A proline near the start of a helix, with a phenylalanine beside it, is the landmark of this site on a putative enzyme related to lactoylglutathione lyase from Actinomadura citrea. The binder is a nanobody (VHH). Nothing here rests on measured affinities: the structures and the binding outcomes are all computed predictions.

Target sequence: MGIRINGIVIDANDLDLLAEFWSRLLGLAITRREDDWISLGPHFAMQKVPEAKGVKNRVHFDLVADDFPQAVALAVELGASPVGEMQEDLWQVWRDPEGNEFCICVS

Starting nanobody: QVQLQESGGGLVQAGGSLRLSCVASGRISDNNVNVWFRQAPGKERKFVAAIWGDEPTYAESVKGRFTISRDNAKNTVHLQMNSLKPEDTAVYYCHSADLRSGEQYWGKGTQVTVSS

Modelled complex:
């Protein structure tokens, strides 16, 4: 009897805002929508929570962009912000609209 | 404080061409991603073209018609717009994301109107 990762859930204060961001950034369709839950396919979802983000996340997405300038342009369009210096010309830390850190990496 | 200033907008007939320029008041480097966005009346601002180093990319709706380029010596980014369509009518905004600092800069926009 094994245990496996079924998916990833991000806690969100503004569920619709955050789900729209990740849906459009990753090109993932919204597949389930409830008052406190939105799914982006079978393995990714947002859950509505009352508490705000307080500290740097200890888990983050490490995204690879096939077209790095396009990924930057799309992230800006959708309301993400870059954080600090690009590392080794290979990746940049970003924050989503609710301040969750993630990386966009050059392919 | 880097400031961006767009120029080259105006009225043009369908099938015509315009060249937009975006001049930065401070140095922009190869670490910057420079983007043109556009916003049509009543619509969201949308990505048009971006360049990082020598690597350009385009929205599907403008591929083959628009060309983005950067002149680092003059701190200038250009958007050559050919085969213009009425659907290209919008305010065009220059944007620069400085990946070294995380700073972002926006121009005030330039109007492009394509008449049929």
């Amino acid at each position: 009897m094994g245990i496996r990762i079924n998916g990833i859930v991000i806690d969100a204060n503004d569920l619709d805002l955050l789900a729209e961001f990740w849906s459009r950034l990753l090109g993932l369709a919204i597949t389930r929508r409830e008052d406190d839950w939105i799914s982006l396919g079978p393995h990714f979802a947002m859950q509505k929570v009352p508490e705000a983000k307080g500290v740097k996340n200890r888990v983050h997405f490490d995204l690879v962009a096939d077209d790095f300038p396009q990924a930057v342009a799309l992230a800006v369009e959708l309301g993400a912000s870059p954080v600090g210096e690009m590392q080794e010309d290979l990746w940049q830390v970003w924050r989503d609209p609710e301040g969750n850190e993630f990386c966009i990496c050059v392919s | 404080q880097v400031q961006l200033q767009e120029s080259g907008g105006g009225l043009v007939q369908a099938g015509g061409s315009l060249r937009l320029s975006c001049v930065a008041s401070g140095r922009i480097s190869d670490n910057n991603v420079n983007v043109w966005f556009r916003q049509a009346p009543g619509k969201e601002r949308k990505f048009v073209a971006a360049i990082w180093g020598d690597e350009p990319t385009y929205a599907e709706s403008v591929k083959g018609r628009f060309t983005i380029s950067r002149d680092n010596a003059k701190n200038t980014v250009h958007l050559q717009m050919n085969s213009l369509k009425p659907e290209d009518t919008a305010v065009y905004y220059c944007h620069s994301a400085d990946l070294r600092s995380g700073e972002q800069y926006w121009g005030k926009g330039t109007q492009v109107t394509v008449s049929s």

Numbering runs sequentially along each chain rather than by an antibody scheme, and every substitution is in the nanobody. At the start, that proline, the target's Pro69, is surrounded by the binder's Val33, Ala50, Trp52, Glu55 and Thr57. The framework aromatics Phe37, Phe47 and Trp106 lie along the same target helix, while CDR3 reaches the target loop that holds Pro82 and Met86.

A50Q, in CDR2, is predicted to diminish binding. The alanine methyl rests against the target's Pro69, and with glutamine the complex cannot be modelled reliably. A longer, polar side chain probably has no room there.

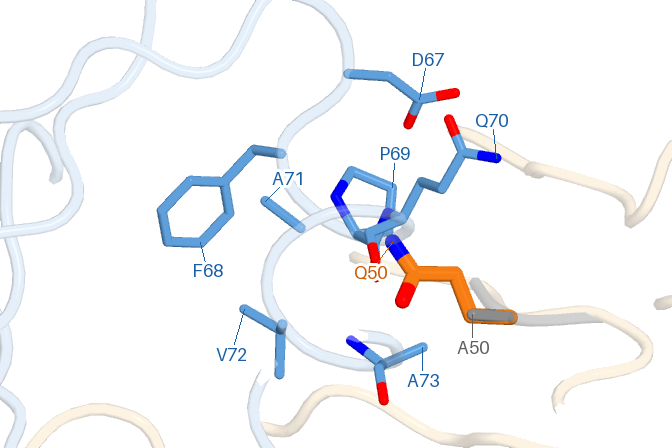
A50Q laid onto the earlier design's pose near target Pro69, Gln70 and Ala73, with the old side chain in gray, the new one in orange and target residues in blue. Throughout, dashed lines are the polar contacts of just the one model drawn; the text follows the consensus of the predictions, so the two can differ.

R100I, in CDR3, is also predicted to diminish binding relative to the starting design. The arginine only grazes the target's Gly84 and Glu85, and the isoleucine variant has no dependable docked structure. Such light contacts do not explain the loss, though a branched hydrophobe may suit this loop position poorly.

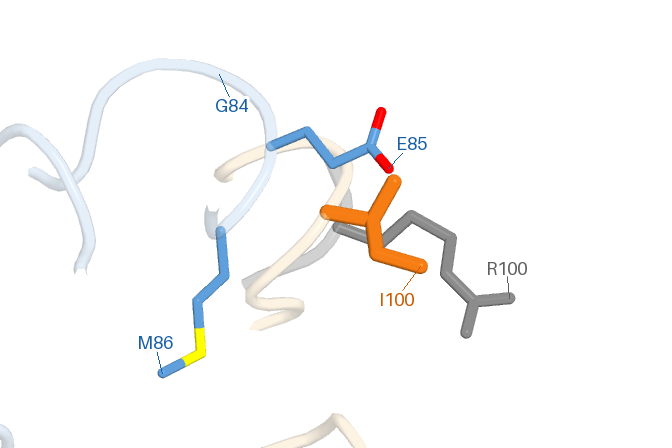
R100I superimposed on the earlier design's pose, beside target Gly84, Glu85 and Met86.

With A50M, predicted binding diminishes, so the starting design stays. Alanine's fit against the target's Pro69 again gives way to an uncertain binding mode. Since both polar glutamine and nonpolar methionine lose here, size is the likelier problem.

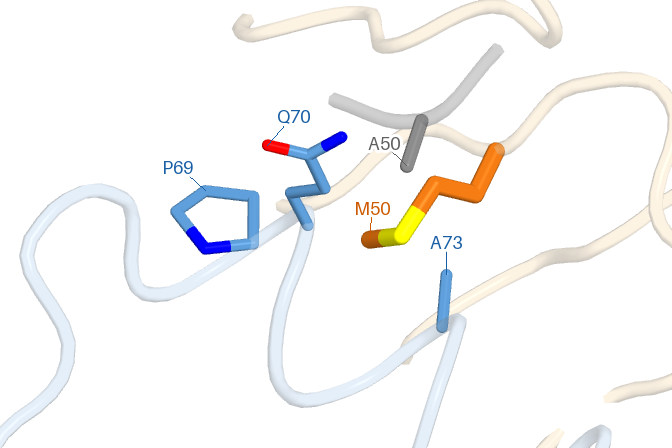
A50M with target Pro69, Gln70 and Ala73.

G102A, in CDR3, is predicted to boost binding greatly. Glycine hardly reaches the target's Pro82 and Gly84, whereas alanine sits against both and against Val83. The methyl plausibly fills a small gap, and it may also restrain the CDR3 backbone. Although the binder's Leu99 loses its packing with target Gln92, this becomes the best design so far.

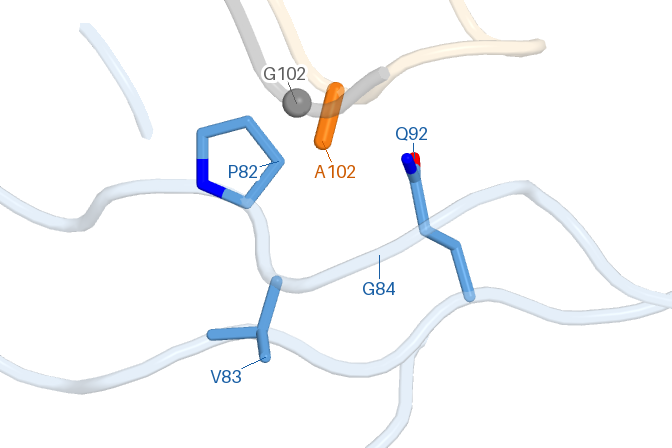
G102A with target Pro82, Val83, Gly84 and Gln92.

L99P, made on that background, is predicted to diminish binding sharply. In CDR3, Leu99 leans on the target's Phe68 and Met86 and forms a main-chain hydrogen bond with the Met86 backbone. The proline variant cannot be placed with confidence. Proline lacks an amide hydrogen and restricts backbone geometry, so it could disrupt that pairing as well as remove leucine's reach.

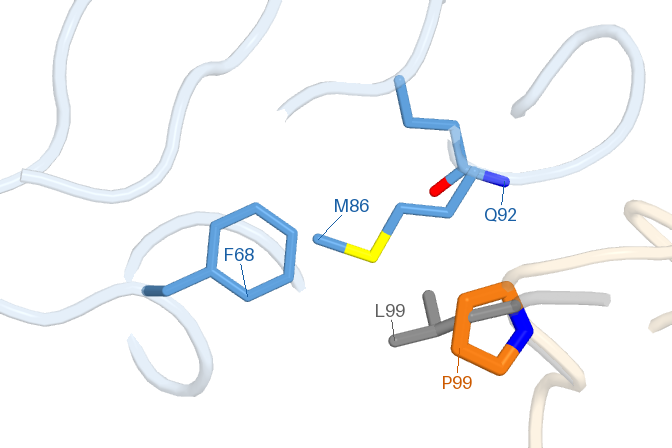
L99P overlaid on the earlier design's pose, with target Phe68, Met86 and Gln92.

Predicted binding gets a boost from Q104M, further along CDR3. Glutamine contacts the target's Pro82, and methionine keeps that contact while extending to Val76 and Ser81. A flexible nonpolar chain seems well suited to the surface between valine and proline. A salt bridge also appears between binder Arg100 and target Glu85, and the substitution is carried forward.

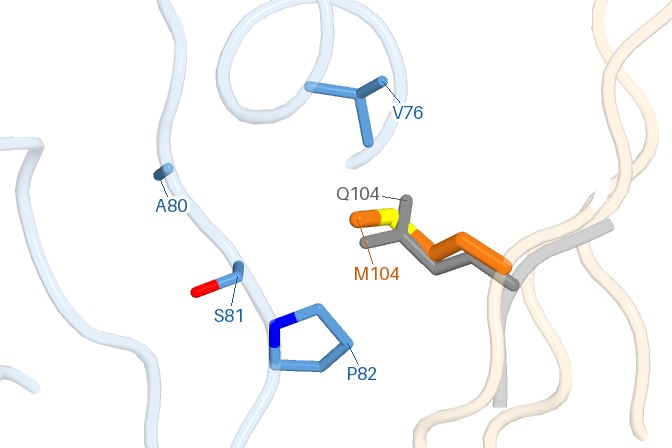
Q104M with target Val76, Ala80, Ser81 and Pro82.

T57S, in CDR2, is predicted to boost binding and is kept too. In the preceding design, threonine hydrogen-bonds to the target's Asp67 and Gln70 and presses against both, as well as Pro69. Serine retains just the Asp67 hydrogen bond and the Gln70 packing, while the binder's Leu99 gains contact with target Phe68 and Gln92. Losing the methyl may relieve crowding and let the nanobody settle better overall.

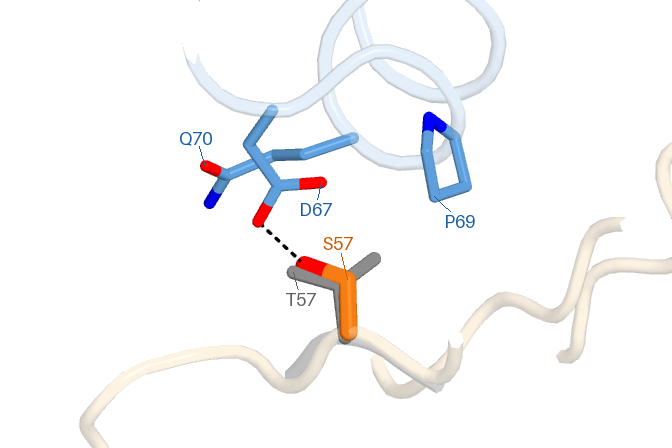
T57S with target Asp67, Pro69 and Gln70.

For V35F, in CDR1, the prediction is greatly diminished binding. Valine meets the target's Ala73 on the helix face, and phenylalanine leaves no trustworthy model of the complex. The helix probably lies too close to admit an aromatic ring.

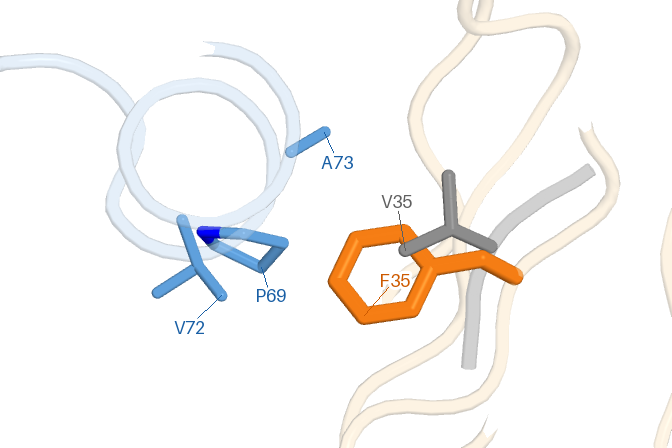
V35F with target Pro69, Val72 and Ala73.

A97T and R100D, made together in CDR3, are predicted to boost binding. Ala97 only brushes the target's Val72, while threonine nestles against Val72 and Trp94. Arg100, by now back to skimming target Gly84 and Glu85, becomes an aspartate close to the like-charged Glu85, which would normally be unfavorable. Elsewhere, binder Asn31 gains a hydrogen bond to target Asp89, and binder Lys46 gains a salt bridge to target Glu77.

The threonine packing is a tempting explanation, but neither substitution is tested alone, so neither can take the credit. Both enter the best design so far.

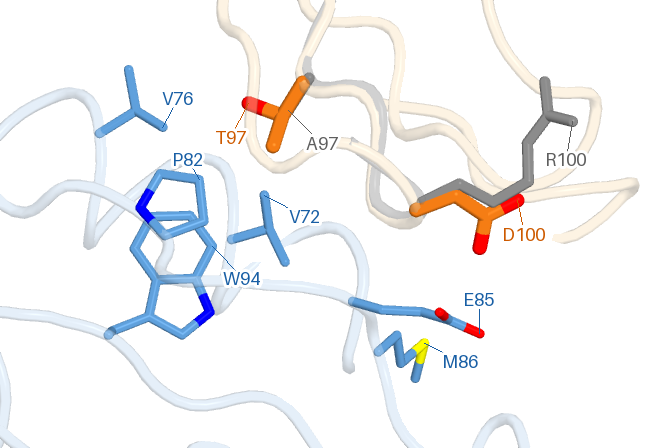
A97T and R100D with target Val72, Glu85, Met86 and Trp94.

Combining T97M with M104W is predicted to diminish binding severely. Met97 still touches the target's Trp94 but trades Val72 for Pro82, and Trp104 meets the same target residues as the methionine it replaces: Val76, Ser81 and Pro82. The binder's Leu99 loses its contact with target Phe68 and its backbone hydrogen bond to Gln92, while binder Asp100 no longer sits near target Glu85. Two enlarged side chains converging on the target's Pro82 may displace CDR3, though the blame cannot be divided between them. Neither is kept.

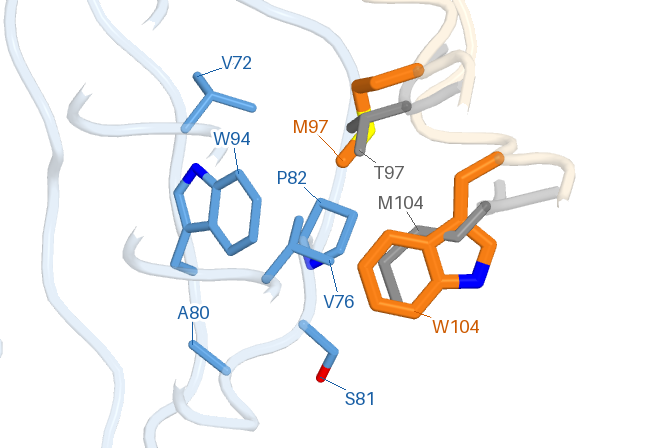
T97M and M104W with target Val72, Val76, Ser81, Pro82 and Trp94.

S57A leaves predicted binding essentially unchanged. Alanine gives up the hydrogen bond to the target's Asp67, keeps contact with Gln70 and picks up Pro69, while binder Thr97 slips off target Val72. This suggests that the hydroxyl is dispensable as long as the side chain is small. Serine stays.

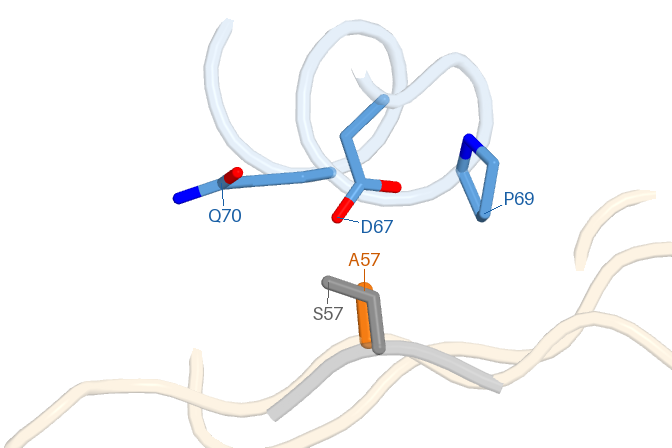
S57A with target Asp67, Pro69 and Gln70.

At the same position, S57M is predicted to diminish binding. Methionine lies against the target's Asp67 and Gln70 without serine's hydrogen bond, and the variant loses even though binder Asp100 is no longer close to target Glu85. Alanine lacks that hydrogen bond too and is tolerated, so nonpolar bulk against these polar residues is the more likely cause.

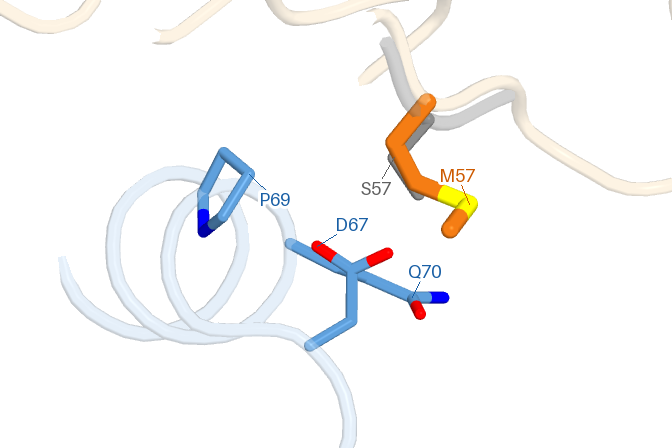
S57M with target Asp67, Pro69 and Gln70.

Predicted binding holds about level with L99M. Methionine preserves leucine's packing against the target's Phe68 and Met86 and the backbone hydrogen bonds to Met86 and Gln92, and it adds packing against Gln92. Binder Ser57 gains contact with target Pro69 as binder Thr97 loses target Val72. The two similarly sized hydrophobes appear interchangeable, and leucine is retained.

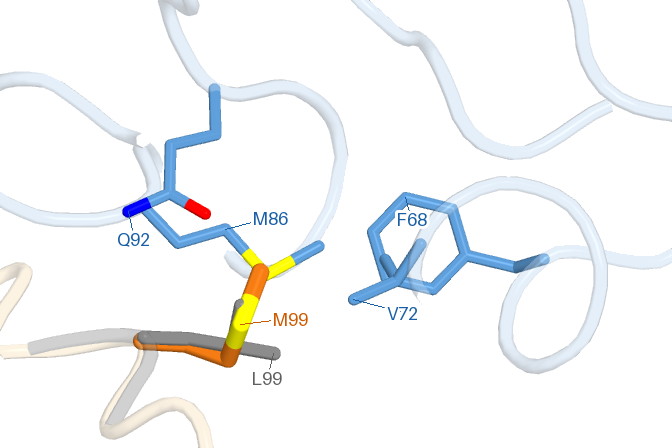
L99M with target Phe68, Val72, Met86 and Gln92.

L99Y is predicted to diminish binding by a wide margin. Tyrosine keeps the target's Phe68 and Met86, including the main-chain pairing, and also presses on Val72 and Gln92. However, the backbone hydrogen bond to Gln92 disappears, binder Thr97 loses target Val72 and Trp94, and binder Asn31 loses its hydrogen bond to target Asp89. The ring seems to win its extra contacts at the expense of the surrounding interface.

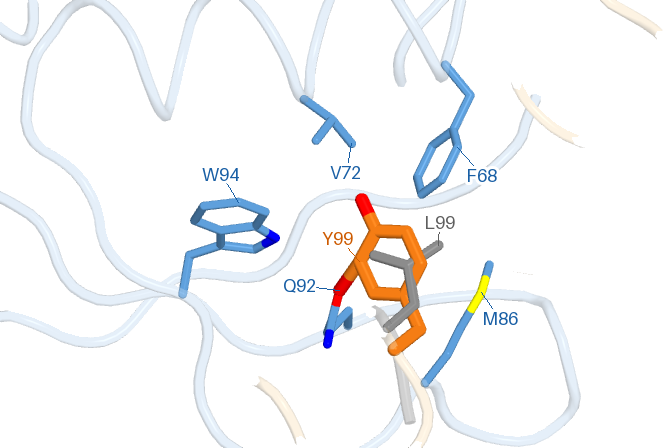
L99Y with target Phe68, Val72, Met86, Gln92 and Trp94.

E55I, in CDR2, makes no appreciable difference to predicted binding. Glutamate and isoleucine both rest on the target's Pro69, which binder Ser57 also touches in this variant. The contact apparently depends little on whether the side chain is charged or hydrophobic, and glutamate remains.

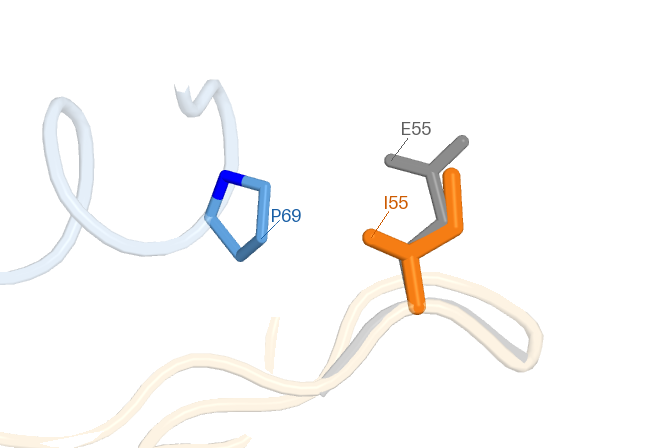
E55I with target Pro69.

A102Q is predicted to diminish binding and is not adopted. Glutamine covers the same target residues as alanine (Pro82, Val83 and Gly84) and even adds a hydrogen bond to the Gly84 backbone, but binder Thr97 loses target Val72. That loss also occurs in neutral variants, so the contacts alone do not explain the result. The longer side chain may simply fit less comfortably against the target loop.

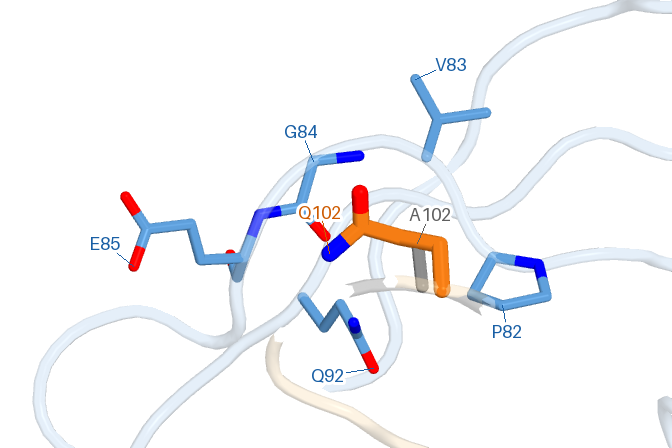
A102Q with target Pro82, Val83, Gly84, Glu85 and Gln92.

The best design overall carries T57S, A97T, R100D, G102A and Q104M. It is predicted to bind far better than the starting nanobody, and its interface is modelled with confidence.

Final nanobody: QVQLQESGGGLVQAGGSLRLSCVASGRISDNNVNVWFRQAPGKERKFVAAIWGDEPSYAESVKGRFTISRDNAKNTVHLQMNSLKPEDTAVYYCHSTDLDSAEMYWGKGTQVTVSS

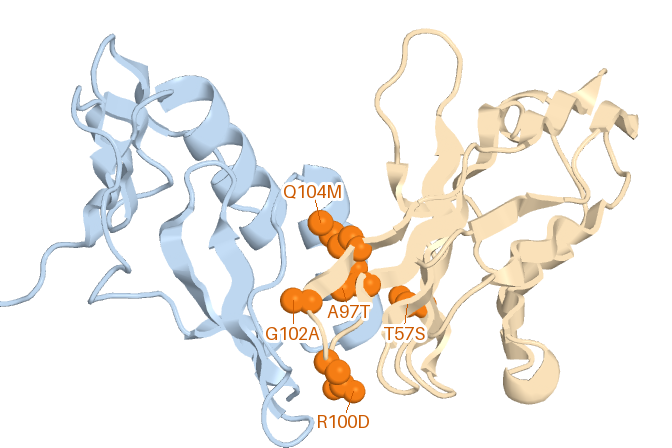
The whole final complex, with the target in pale blue, the binder in pale orange and the side chains that differ from the start as orange spheres.

Against this target, the predictions favor a close, largely nonpolar fit over the helix and the neighboring loop. On the helix side, the binder's Trp52 covers target Phe68 and Pro69, Phe47 covers target Gln70 and Ala73, and the binder's Phe37, His95 and Trp106 gather around target Val76, although none of these positions is varied. Among them, the predictions prefer compact binder residues: valine at 35, alanine at 50, and serine or alanine at 57. Position 55 accepts either glutamate or isoleucine.

In CDR3, they favor alanine at 102 against the target's Pro82 to Gly84 stretch, and methionine at 104 spanning target Val76 and Pro82. Binder position 99 does best with leucine or methionine, its backbone paired with target Met86. Threonine at 97 and aspartate at 100 are supported only as a pair.

The binder changes they disfavor are added bulk at 35, 50 or 57, proline or tyrosine at 99, isoleucine at 100, glutamine at 102, and enlarging 97 and 104 together. A side chain that makes more contacts of its own can still lower predicted binding, so check what happens to its neighbors as well.